Designing a minibinder against a YCII-related domain-containing protein

The target, a YCII-related domain-containing protein from the Terrabacteria group: MQFDRFTITLLVLRPDAPELDEAAADALQDAHMAHLADLHEAGHLLAAGPLLGDPDRRFRGLSILNVDPERARALKEDDPAVRAGLYTIEAYPWIVPGGAMAFSPARFPRSMADARSVSSTDGREE

The starting design, a 66-residue minibinder: SEELKNFVILVSYKIKTKKGKYVSEPETFYPAAENLEEAESIAEFIKNELEKEGAVKIKISVKELN

Co-folded model of the target and the binder:
């Protein structure tokens, strides 16, 4: 039996995380999105998204990466949200049966404005 | 076709911190779905979960990626 190896990273809210005003939060979100897009384009990041349902709202994001945990942590340390003091990183190996996971090759938007742009075709009727 | 498509869901909301102040939270989700209707169902699930966490003034945008 073959196994696939990934790394799960978690963004964990720091107790001393700064409280950002709306403009600063939006700017940091754009920078964070660009960083995720860079990692995805490089072939390291396979999936990412916010976590929901944590009653303490401490575990805020999960990513799946195609590198070992030490490398994944190093890559995530460059995340603007981590560098701004919002989050710390936890990284864990994740081992699954070979071929059990499929990840979309679609590009990651690099900003909220990029994400709001009409996809290449069907926004034309409005 | 049963081919999955890729979407981006942008969410913004206000939520009360442990210090009692409301802050603005932007979040971005990257679901795969068969069509826009399924992606909008995922967005509704996200909204419901955020409401359970105490989020207010929730705004959601769903767009297909090319």

The site combines nonpolar target residues, including Pro50, Leu52, Pro109 and Met112, with charged ones, including Glu19, Asp26, Arg57, Arg60 and Arg116. The binder meets it through two strands, a helix and loops. All structures here are models, and whether a change strengthens, weakens or maintains binding is computed, not measured. Each candidate is compared with the working design, the best so far.

What happens with glutamine in place of Tyr13 and lysine in place of Thr17? In the binder's first strand, Tyr13 hydrogen-bonds to the target's Arg57 and Arg60, and Thr17 to its Glu19. The candidate is predicted to bind more weakly and is set aside. Gln13 only grazes Arg57, and Lys17 touches Glu19 without the hydrogen bond. Either loss could matter.

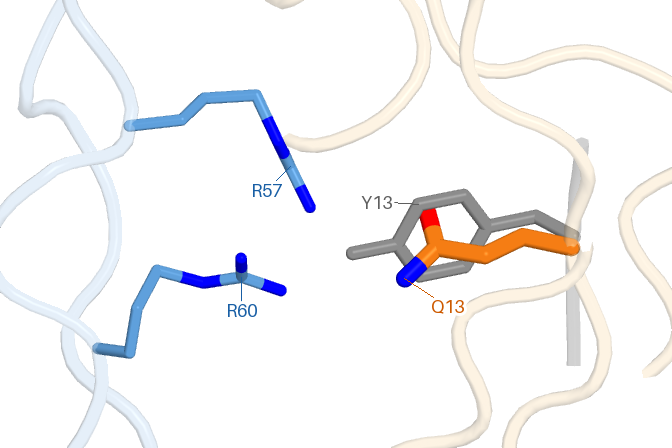
Glutamine in place of Tyr13 near Arg57 and Arg60, with the old side chain gray, the new one orange and target residues blue. Each close-up shows one of several predicted models, with close polar atoms joined by dashes; some don't hold up in repeat predictions, and the text doesn't count them.

How does the binder fare with methionine in place of Phe29 and threonine in place of Glu64? Phe29, in the second strand, rests against the target's Pro50 and Leu52, while Glu64, in the third, brushes its Ser119. The candidate scores far below the working design, with no reliable placement on the target. A flat ring may suit that patch better than a flexible chain, but Thr64 could also be responsible.

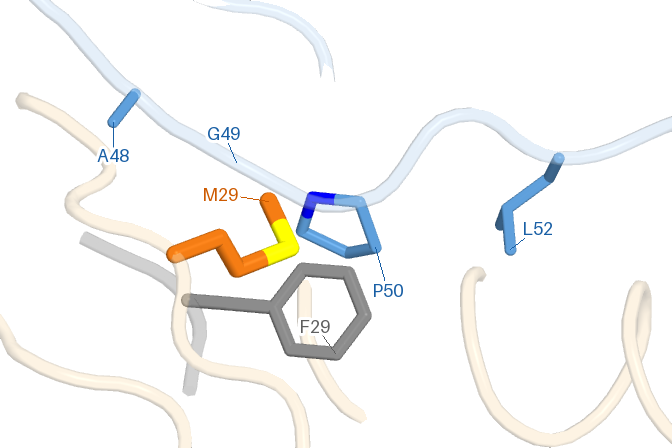
Methionine in place of Phe29, with the target's Ala48, Gly49, Pro50 and Leu52.

What about aspartate in place of Asn6 and alanine in place of Ile15? Asn6, in a loop, hydrogen-bonds to the target's Ser104 and touches Ala106, and Ile15 lies against its Arg57. Predicted binding is weaker, so neither change stays. Asp6 keeps both contacts, but little Ala15 hardly reaches Arg57, and the binder's Tyr13 loses its bond to Arg60. The contacts point toward the alanine, without isolating it.

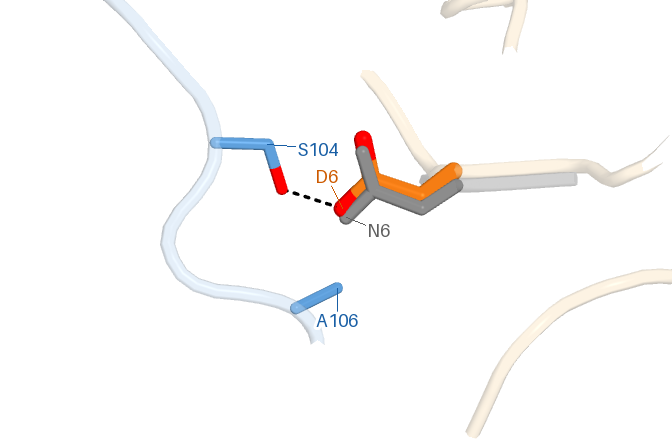
Aspartate in place of Asn6, with the target's Ser104 and Ala106.

What follows from glutamate in place of Tyr13 and tyrosine in place of Lys21? Tyr13 bonds to the two target arginines, while Lys21, in the second strand, skims the target's Glu19. This candidate ranks far below the working design and has no dependable bound model. An acid looks like a natural partner for arginines, but both replacements for Tyr13 are shorter and lack its ring, so reach may count. Tyr21's share is unknown.

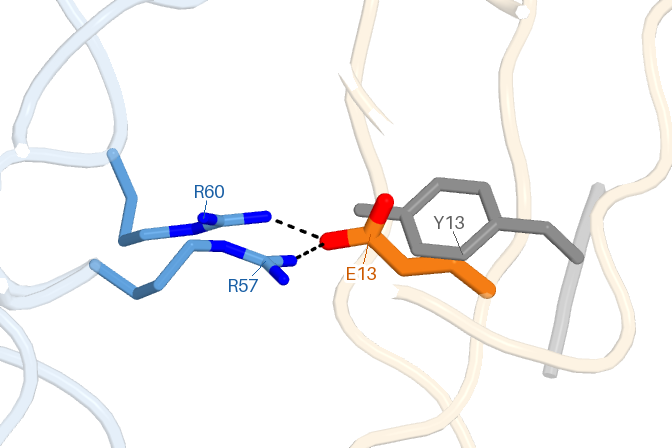
Glutamate in place of Tyr13, with the target's Arg57 and Arg60.

What is the effect of glutamine in place of Glu27 and asparagine in place of Val62? Glu27, in the second strand, touches the target's Pro50 and forms a salt bridge with Arg60. Val62, in the third, has no lasting target contact. The candidate is predicted to bind more tightly and becomes the working design.

Gln27 keeps Pro50 but gives up the bridge, and Asn62 makes no lasting contact either. The target's Arg57 trades the binder's Tyr13 and Glu53 for a bridge with Glu25. Since Glu25 already pairs with Arg60, a second acid nearby may have been surplus.

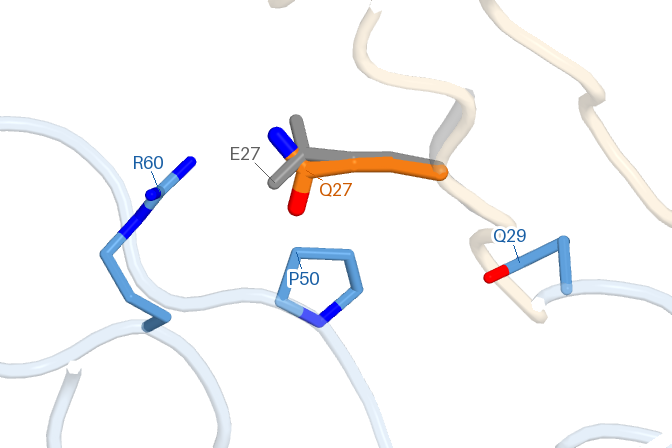
Glutamine in place of Glu27, with the target's Gln29, Pro50 and Arg60.

How do arginine in place of Lys21 and glutamate in place of Ser61 compare? Lys21 now leans on the target's Glu19, and Ser61, in the third strand, just reaches its Arg116. The candidate scores about level, and the working design stands. Glu61 forms a salt bridge with Arg116, while Arg21 largely withdraws from Glu19 and the binder's Lys19 moves in. An exposed bridge may do little more than repay the cost of displacing water.

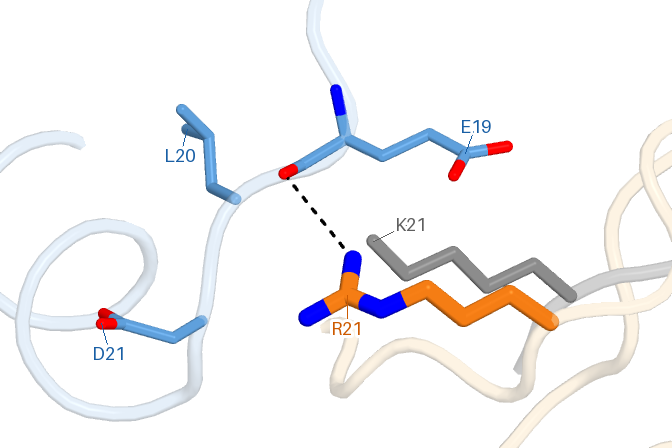
Arginine in place of Lys21, with the target's Glu19, Leu20 and Asp21.

What comes of alanine in place of Ser24 and isoleucine in place of Leu65? Ser24, in the second strand, touches the target's Glu22, and Leu65, in the tail, nestles against its Pro109 and Val118. Binding is predicted to be much weaker, and both changes are dropped. Ala24 still touches Glu22, but Ile65 only skims Ala106, Arg107 and Pro109. Leucine's particular shape may matter, since isoleucine is equally large and greasy.

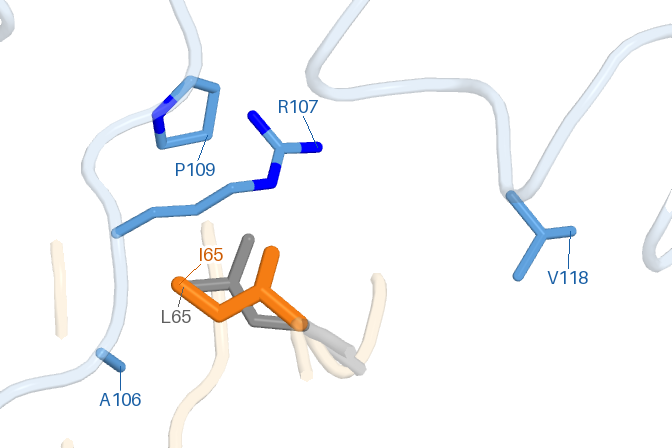
Isoleucine in place of Leu65, with the target's Ala106, Arg107, Pro109 and Val118.

What if the binder has glutamate in place of both Lys18 and Gln27? Lys18, in a loop, brushes the target's Asp56, and Gln27 sits against its Pro50. The candidate scores below the working design, so Gln27 stays. Glu27 regains Arg60, and Arg57 returns to its former partners at Glu25's expense, while Glu18 has no stable contact. This supports a preference for neutral glutamine at 27, though the charge reversal at 18 may contribute.

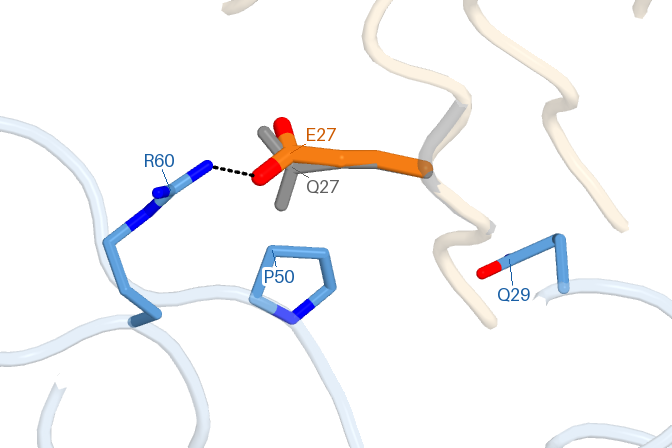
Glutamate in place of Gln27, with the target's Gln29, Pro50 and Arg60.

How about tyrosine in place of Lys63 and lysine in place of Asn66? Lys63, in the third strand, lies along the target's Arg116, and the terminal Asn66 grazes its Val118. Predicted binding is essentially unchanged, and neither is adopted. Tyr63 spreads over Arg116, Ser119 and Gly123, while Lys66 still grazes Val118. Extra contact at this edge apparently adds little.

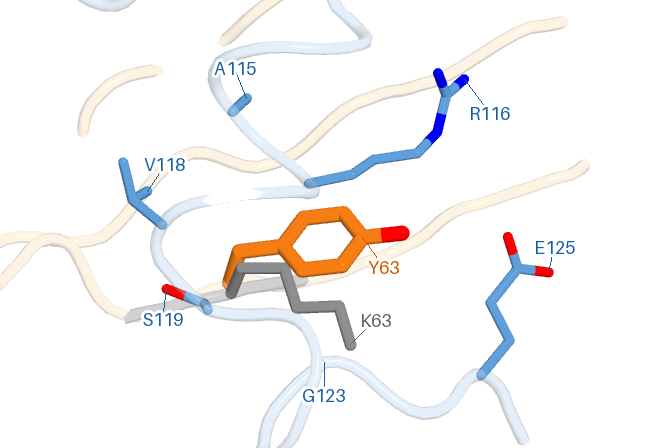
Tyrosine in place of Lys63, with target residues including Arg116, Ser119 and Gly123.

What results from glutamine in place of Glu53 and methionine in place of Leu65? Glu53, in the binder's helix, hydrogen-bonds to the backbone of the target's Gly53, and Leu65 meets Pro109 and Val118. The candidate falls far below the working design. Gln53 bonds to Asp54's backbone instead and touches Arg57, while Met65 makes only glancing contacts from Ala106 to Pro109. As with isoleucine, a looser fit at 65 is a plausible cause, though the shifted bond is another.

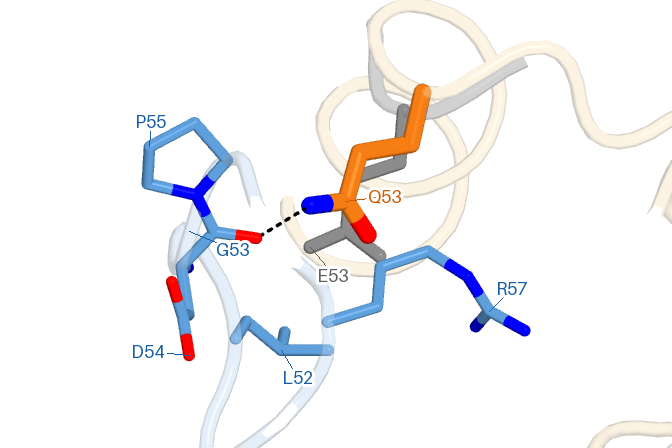
Glutamine in place of Glu53, with target residues including Gly53, Asp54 and Arg57.

Where do glycine in place of Leu10 and arginine in place of Glu49 lead? Leu10, in the first strand, fits against the target's Met112, Ala115 and Arg116, and Glu49, in the helix, against its Leu52. The candidate scores far lower, and its position on the target is uncertain. Glycine removes a nonpolar side chain and tends to destabilize strands, which could explain this, as could Arg49.

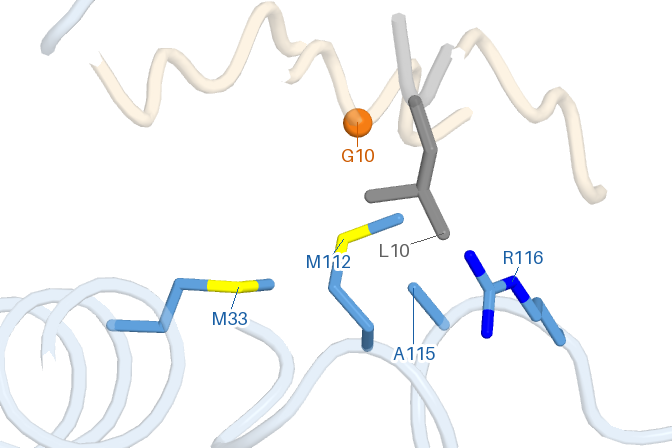
Glycine in place of Leu10, with the target's Met33, Met112, Ala115 and Arg116.

What happens with arginine in place of Lys18 and tyrosine in place of Glu64? Both old residues make only faint contact, Lys18 with the target's Asp56 and Glu64 with its Val118 and Ser119. The candidate lands far below the working design, with no trustworthy model of the complex. The contacts do not explain it, although both candidates that replace Glu64 fare this way.

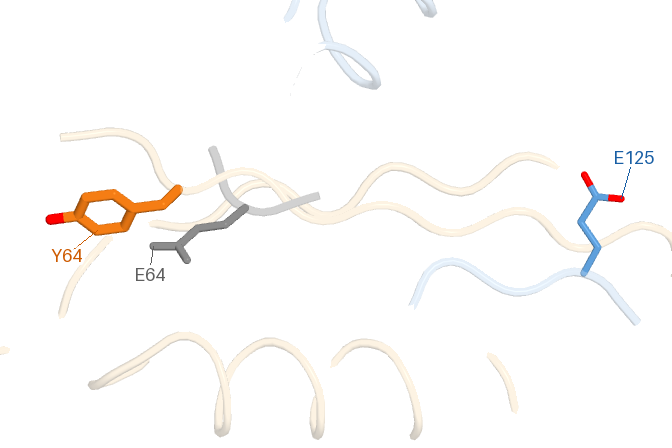
Tyrosine in place of Glu64, with the target's Glu125.

What about phenylalanine in place of Tyr30 and tyrosine in place of Asn66? Tyr30, just past the second strand, rests on the target's Phe108 and Pro109, while Asn66 brushes Val118. The candidate is predicted to bind much more weakly and is discarded. Phe30 keeps both contacts, and Tyr66 just reaches Arg107. The lost hydroxyl or the bulkier tail may matter, but the contacts offer no clear reason.

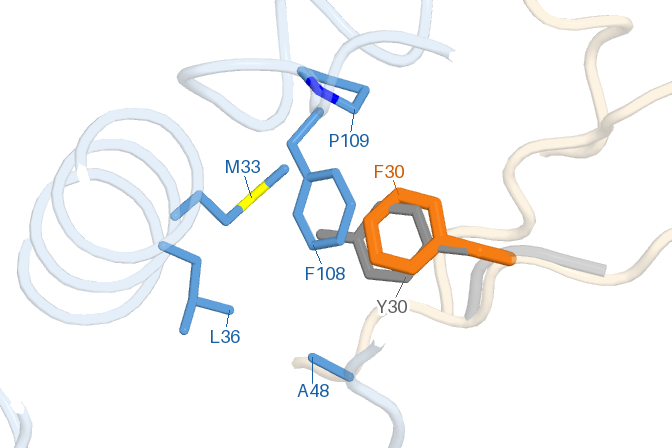
Phenylalanine in place of Tyr30, with target residues including Phe108 and Pro109.

How does the binder fare with arginine in place of Pro26 and histidine in place of Phe29? Pro26, in the second strand, touches Ala25 and Gln29 on a target helix, and Phe29 covers Pro50 and Leu52. Tighter binding is predicted, and both changes enter the working design.

Arg26 keeps proline's contacts and adds a salt bridge with the target's Asp26, while His29 keeps a ring against Pro50 and Leu52. The binder's Ser24 gains a hydrogen bond to Glu22's backbone and Leu10 reaches Met33, though Thr17 loses its bond to Glu19. The new charge pair and a strand freed of proline may both help, but histidine's part cannot be separated.

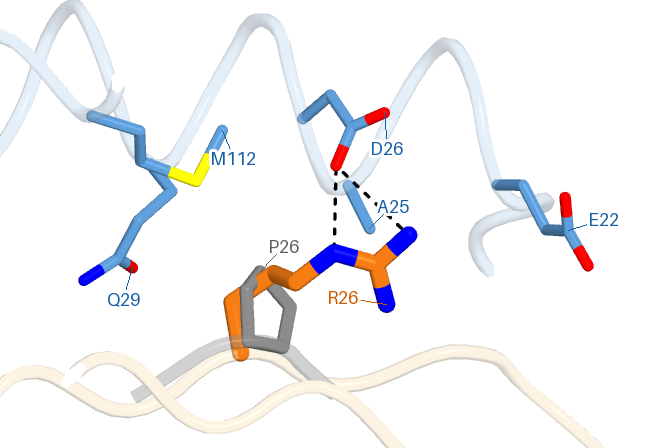
Arginine in place of Pro26, with target residues including Ala25, Asp26 and Gln29.

What is the effect of glutamate in place of Arg26 and threonine in place of Glu53? Arg26 pairs with the target's Asp26, and Glu53 bonds to its Gly53 backbone. The candidate scores far below the working design. Glu26 puts a negative charge beside Asp26, the shorter Thr53 loses steady contact, and Ser24's bond to Glu22 goes too. Repulsion and the lost bonds probably both cost something.

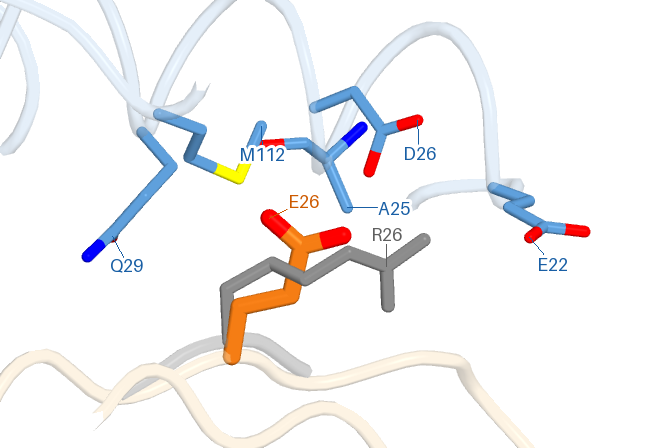
Glutamate in place of Arg26, with target residues including Ala25, Asp26 and Gln29.

What comes of glycine in place of Leu10 and tyrosine in place of Asn66? Leu10 now contacts the target's Met33, Met112, Ala115 and Arg116, and Asn66 hydrogen-bonds to its Thr121. The candidate is predicted to bind more weakly and is not kept. The binder shifts, with Gly10 only skimming Gln29 and Met112, Tyr66 lying against Arg116, and Asn6 losing its bond to Ser104. The shift may partly fill the space leucine leaves.

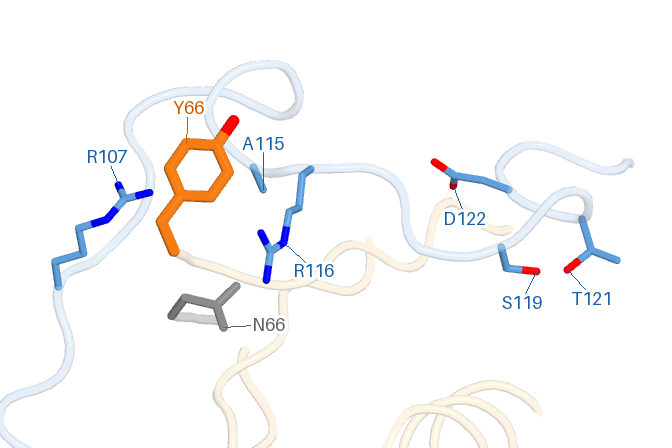
Tyrosine in place of Asn66, with target residues including Arg116 and Thr121.

The best design overall carries Arg26, Gln27, His29 and Asn62. It scores far above the starting design, and its interface is modelled with confidence.

Its sequence: SEELKNFVILVSYKIKTKKGKYVSERQTHYPAAENLEEAESIAEFIKNELEKEGAVKIKISNKELN

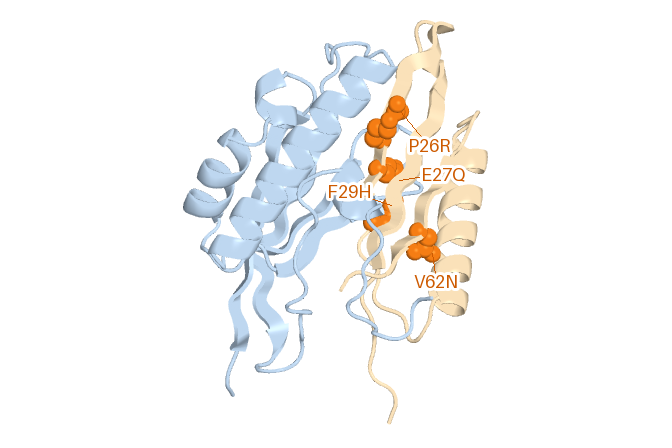
The final complex, with the target pale blue, the binder pale orange and side chains that differ from the start as orange spheres.

So what does this target want? With changes always made in pairs, single positions remain inferences. The predictions favor nonpolar cover from the binder's Val8, Leu10 and Leu65 over the target's Pro109, Met112 and Ala115, with tyrosine at 30 against Phe108. They favor a ring at binder position 29 over Pro50 and Leu52, with Ile46, Glu49 and Leu50 also surrounding Leu52.

Among polar contacts, they favor arginine at binder position 26 facing the target's Asp26, glutamate at 25 between Arg57 and Arg60, neutral glutamine at 27, and glutamate at 53 reaching the Gly53 backbone. They disfavor acids at 26 or 27, smaller side chains at 10, 13 or 15, tyrosine at 66, and replacing Glu64 or Leu65. Added contacts around the target's Arg116 bring no evident predicted gain.